Editing a minibinder against a bacterial aldo/keto reductase

The starting design is a 69-residue minibinder that lays three helices and a strand against a bacterial aldo/keto reductase family protein.

Target sequence, possibly a single domain: MKKRKIGAARLEVSAVGYGCMGLSHGYGEAPDKNEAIRLMKQVYELGCNFFDTAEGYSAGANEELVGEGIAPFRQEIILATKFVIHPDEEVSTIPQLMKAVETHLDASLKRLNTDYIDLYYQLLLSDETF

Starting binder: MSAWQRLLAELPPEARDRLRRALRRRQGGRRGYLVIPVPSEGGEPRVREAVSTSGDDDEAEAFARAVLQ

The binder's first helix sets W4, L7 and L8 into a hydrophobic patch around target F83, I94 and L97. Its second follows the target helix bearing M98, E102 and D106. Its strand pairs with the target backbone at D118 and Y120, and its third helix covers target I6 and L119. All structures and binding effects here are predictions, and none has been measured.

Problem: The parent, meaning the best design so far, is initially the starting binder. Its second-helix R26 touches target L105 and forms salt bridges with E102 and D106. What does R26Y do?

Solution: It is predicted to diminish binding. No reliable pose emerges, but neutral tyrosine presumably cannot replace arginine's attraction to two acids.

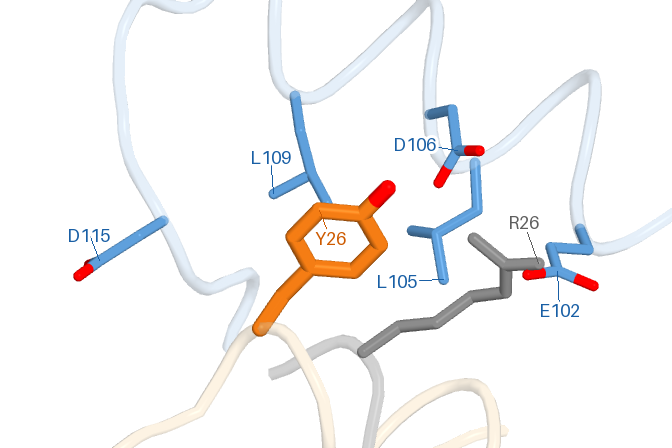
R26Y near target E102, L105 and D106, with the old side chain gray, the new one orange and target residues blue. These views use one predicted model apiece and draw its polar contacts as dashes; only those that persist from model to model count as bonds in the text.

Problem: Binder L8, in the first helix, rests on target F83 and L97. How does L8I compare?

Solution: It scores level with the parent and is not kept. Its placement is uncertain, though similar size and hydrophobicity may explain the tie.

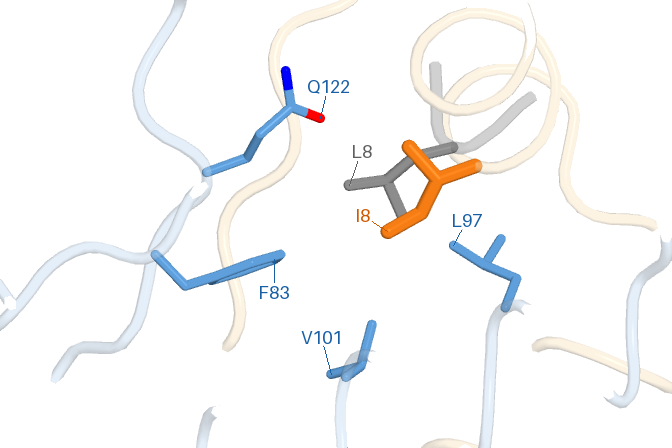
L8I beside target F83 and L97.

Problem: Binder loop residue R30 leans on target Y116. What follows from R30P?

Solution: The edit is predicted to destabilize the complex. The pose is unresolved; proline may restrict the loop or lack arginine's reach.

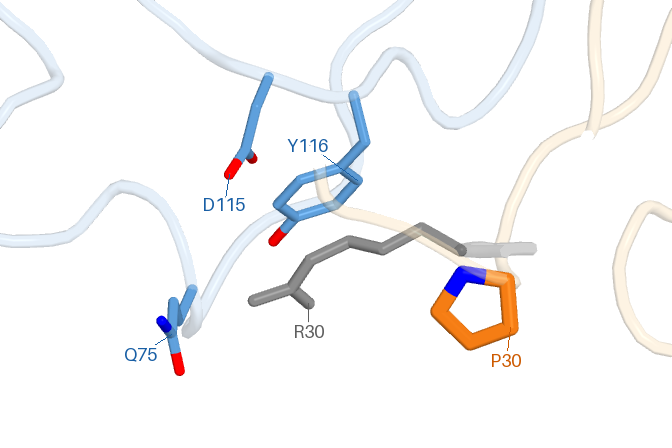
R30P near target D115 and Y116.

Problem: On the binder's strand, L34 meets target F83 and Y120. How does L34N fare?

Solution: It scores below the parent. Its contacts are uncertain, but a polar amide probably suits these aromatic rings less than leucine does.

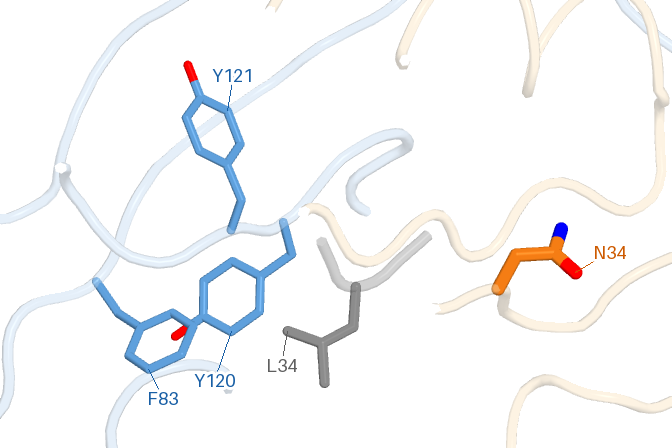
L34N overlaid on the parent's pose, near target F83 and Y120.

Problem: This step returns to binder R30, against target Y116. What about R30F?

Solution: Predicted binding diminishes, and no dependable pose is found. A ring apparently cannot stand in for the flexible, positively charged arginine.

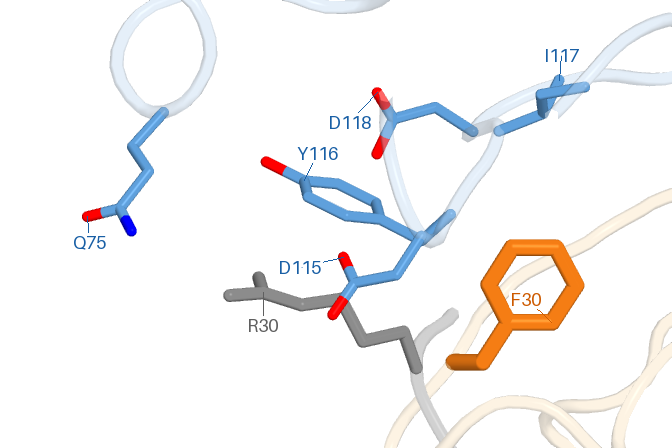
R30F near target D115, Y116 and I117.

Problem: In the binder's second helix, A22 touches target E102, while Q27 contacts target Y116 and I117, hydrogen bonding to the latter's backbone. What do A22M and Q27N do together?

Solution: They are predicted to boost binding, and both enter the parent. M22 reaches target M98, V101 and E102, and N27 preserves glutamine's contacts. Binder G28 gains a backbone hydrogen bond with target D115, while binder L23 leaves target L105. Fuller packing and a closer loop may both contribute, but neither edit is tested alone.

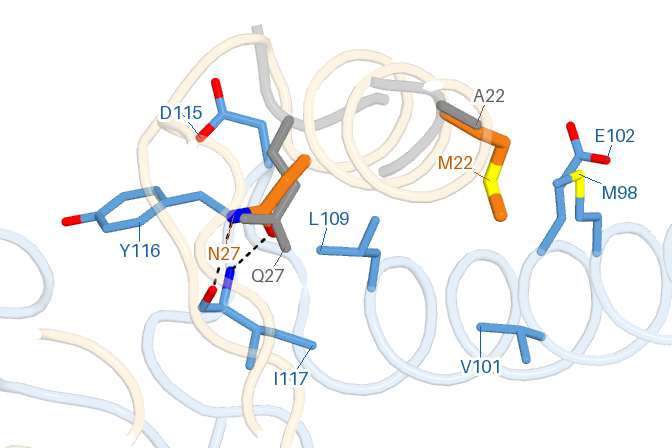
A22M and Q27N with target M98, V101, E102, Y116 and I117.

Problem: Binder L19, in the second helix, contacts target M98, and binder loop residue R31 grazes target I117 and D118. What comes of L19G with R31Y?

Solution: The pair scores far below the parent and cannot be placed reliably. Glycine could cost both packing and helix stability, although tyrosine may share the blame.

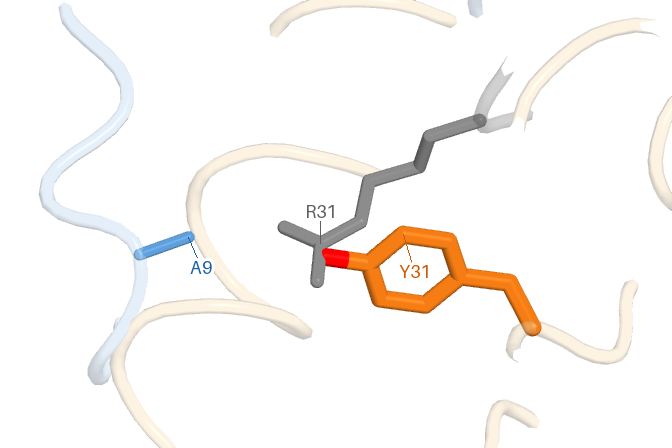
R31Y overlaid on the parent's pose, near target A9.

Problem: Binder R30 now forms a salt bridge with target D115 besides touching Y116. What is the effect of R30D?

Solution: It is predicted to destabilize the complex. D30 holds no lasting contact, although binder R31 gains a salt bridge with target D118. Since proline, phenylalanine and aspartate all fall short, this site probably favors length and positive charge.

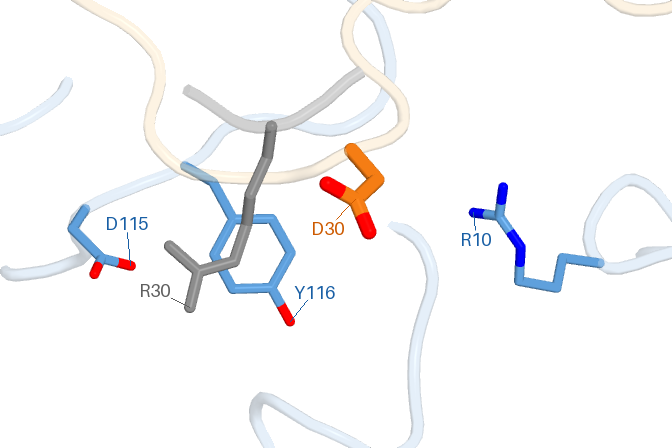
R30D near target R10, D115 and Y116.

Problem: Binder strand residue P37 only brushes target Y121, Q122 and L124. Where does P37V lead?

Solution: It is predicted to boost binding greatly and joins the parent. V37 contacts target L123 and makes backbone hydrogen bonds with Q122 and L124. Valine favors strands and has the backbone NH that proline lacks, which likely lets the pairing extend.

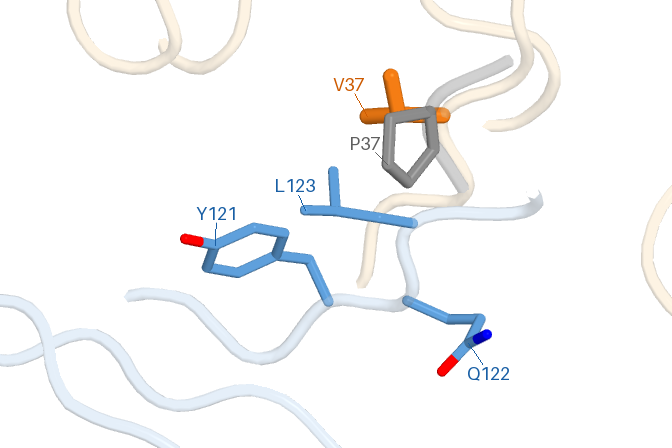
P37V alongside target Y121, Q122 and L123.

Problem: Binder N27 lies against target Y116 and hydrogen bonds to the I117 backbone. How does N27V compare?

Solution: It scores far below the parent. V27 merely skims target D115, Y116 and I117. Unlike glutamine and asparagine, valine has no side-chain amide to make that bond, which is the likely cost.

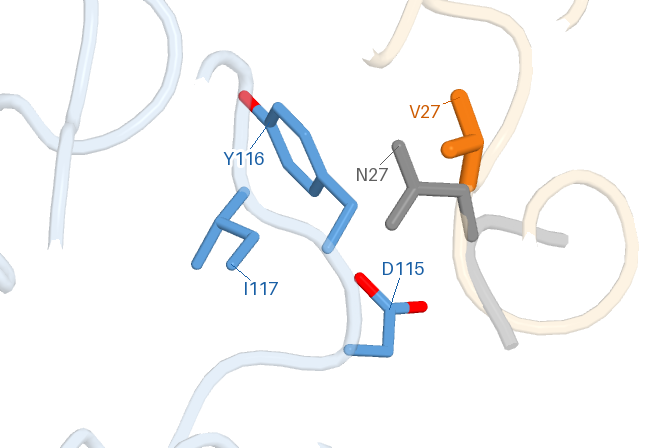
N27V beside target D115, Y116 and I117.

Problem: The binder's first-helix L7 touches target S92, T93, I94 and L97, and its loop R31 now meets target L11. What happens with L7W and R31W?

Solution: Together they are predicted to destabilize the complex severely. W7 keeps the same partners and W31 adds target I78 and D118, but binder L8, F63 and V67 lose their respective contacts with target F83, I78 and V13. One or both bulky rings may displace existing packing.

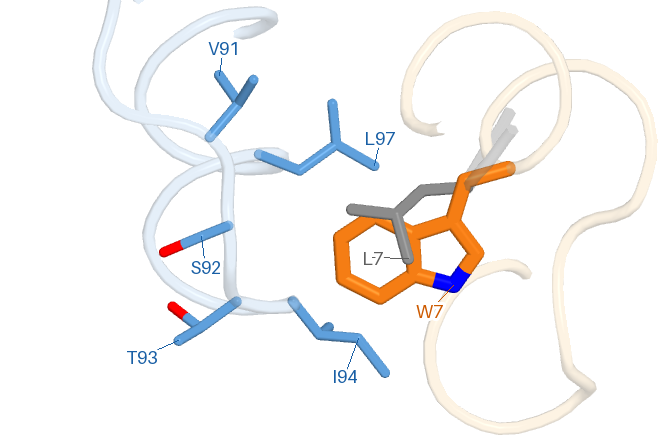
L7W against target S92, T93, I94 and L97.

Problem: Binder A15, in the second helix, touches target I94, while binder R31 rests on target L11. What do A15F and R31M yield?

Solution: The combination is predicted to diminish binding. F15 spreads across target I94, L97 and M98, M31 hardly reaches the target, and binder L8 loses target F83 and L97. The ring may crowd its neighbors, but the two effects cannot be separated.

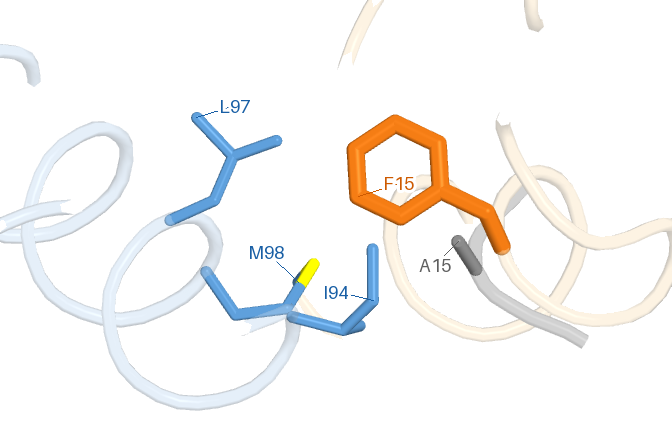
A15F against target I94, L97 and M98.

Problem: Binder M22 now contacts target E102 and L105, while binder V37 touches target L123 and pairs with Q122 and L124. How do M22L and V37W fare?

Solution: They score far below the parent. L22 retains only target E102. W37 keeps valine's contacts and adds target Y121, while binder R31 and Y33 leave target L11. Reduced helix packing or a shifted strand could be responsible.

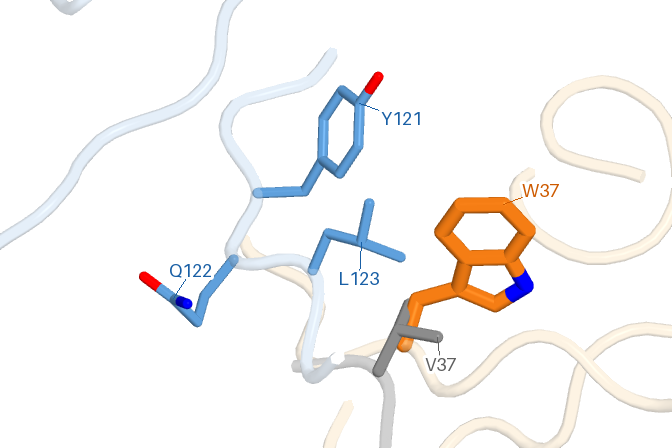
V37W alongside target Y121, Q122 and L123.

Problem: Binder L19 now sits against M98 and V101 on the target helix. What does L19T do?

Solution: Predicted binding diminishes. T19 only grazes target M98, suggesting that threonine is too short and polar for this hydrophobic surface.

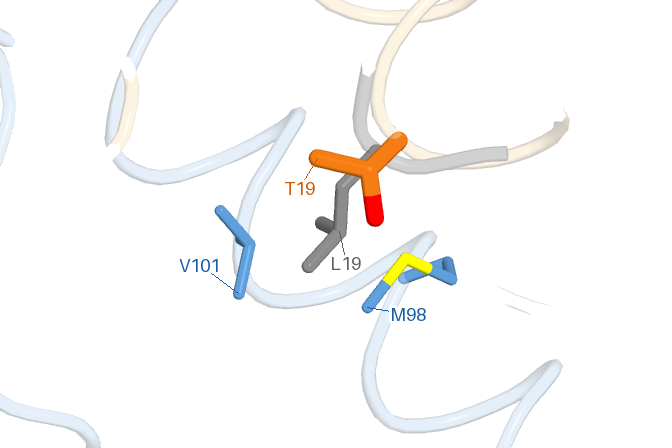
L19T near target M98 and V101.

Problem: Early in the binder's first helix, A3 touches target S92. What about A3Q?

Solution: Predicted binding is essentially unchanged, and the parent stays. Q3 still meets target S92, at an edge of the interface that probably contributes little.

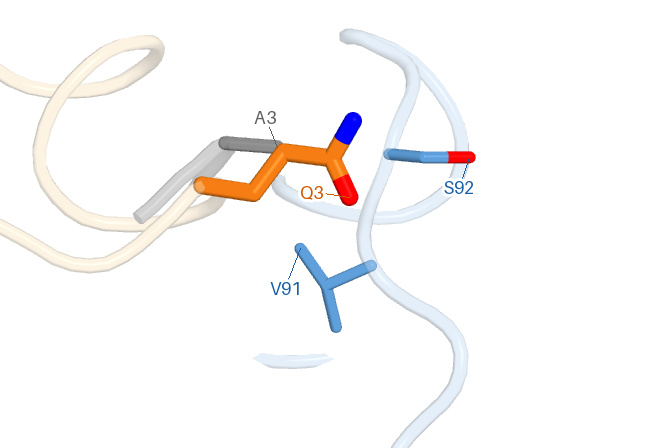
A3Q beside target V91 and S92.

Problem: Binder E59, in the third helix, hydrogen bonds to the backbone of target A9. What follows from E59L?

Solution: It is predicted to destabilize the complex. L59 contacts target I6 and G7, but that packing apparently does not repay the lost hydrogen bond.

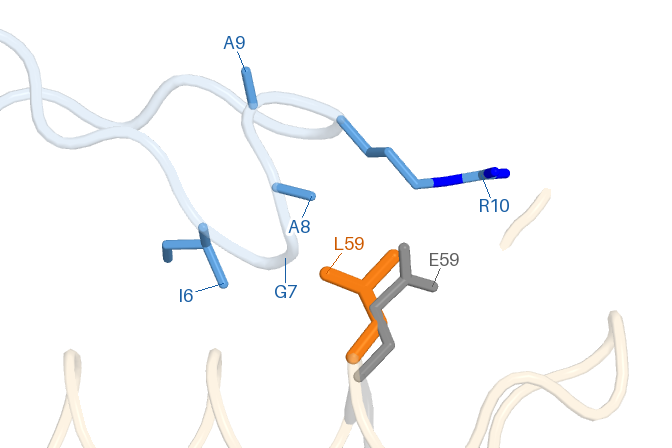
E59L near target I6, G7 and A9.

Problem: Binder R31 lies against target L11. How does R31K compare?

Solution: It scores about even with the parent and is not adopted. K31 lightly brushes target A9, I117 and D118. The charge is preserved, and the lost contact seems to matter little.

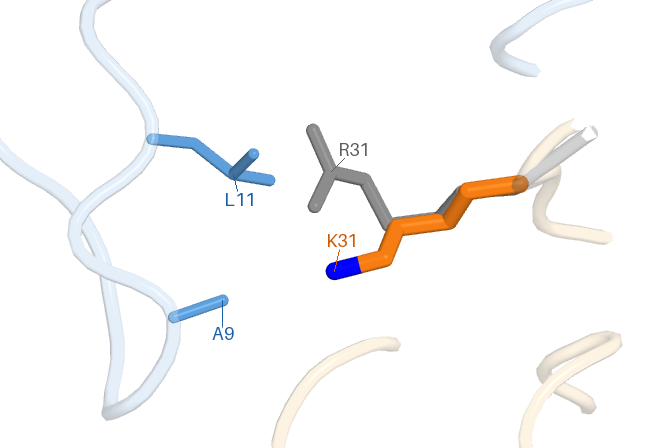
R31K near target A9 and L11.

Problem: Just before the binder's strand, loop residue G32 scarcely reaches target I117 and D118. What does G32L do?

Solution: It is predicted to stabilize the complex and is kept. L32 nestles against target I117, D118, L119 and Y120, probably filling space that glycine leaves empty.

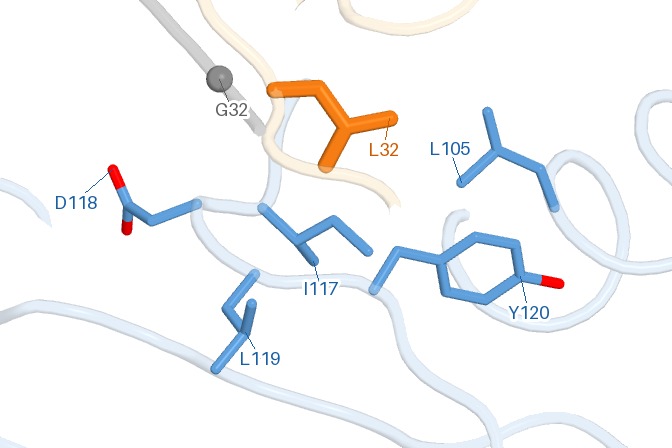
G32L with target L105, I117, D118, L119 and Y120.

The best design overall carries A22M, Q27N, G32L and P37V. It scores far above the starting binder, and its interface is predicted with confidence.

Final binder: MSAWQRLLAELPPEARDRLRRMLRRRNGGRRLYLVIVVPSEGGEPRVREAVSTSGDDDEAEAFARAVLQ

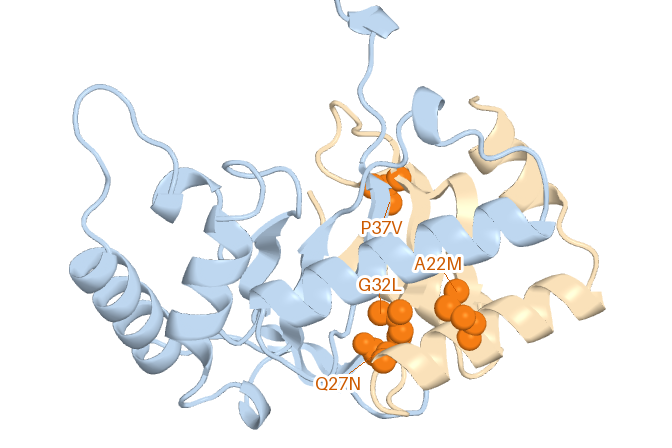
The final complex, with the target pale blue, the binder pale orange and side chains that differ from the start as orange spheres.

The predictions favor a binder strand whose Y33, V35 and V37 pair with the target backbone from D118 to L124, with valine rather than proline at position 37 and leucines at 32 and 34. Hydrophobic packing flanks this strand: binder W4, L7 and L8 around target L97, binder L19 and M22 on target M98, and binder F63 on target I6, I78 and L119.

They also favor specific polar partners: an amide at binder position 27 for the target I117 backbone, binder R26 for target E102 and D106, binder R30 beside target D115 and Y116, and binder E59 for the target backbone around A8 and A9. They disfavor removing these groups or replacing L19 or L34 with polar residues. Large aromatics at binder positions 7, 15, 31 and 37 call for caution, although that evidence comes only from paired edits.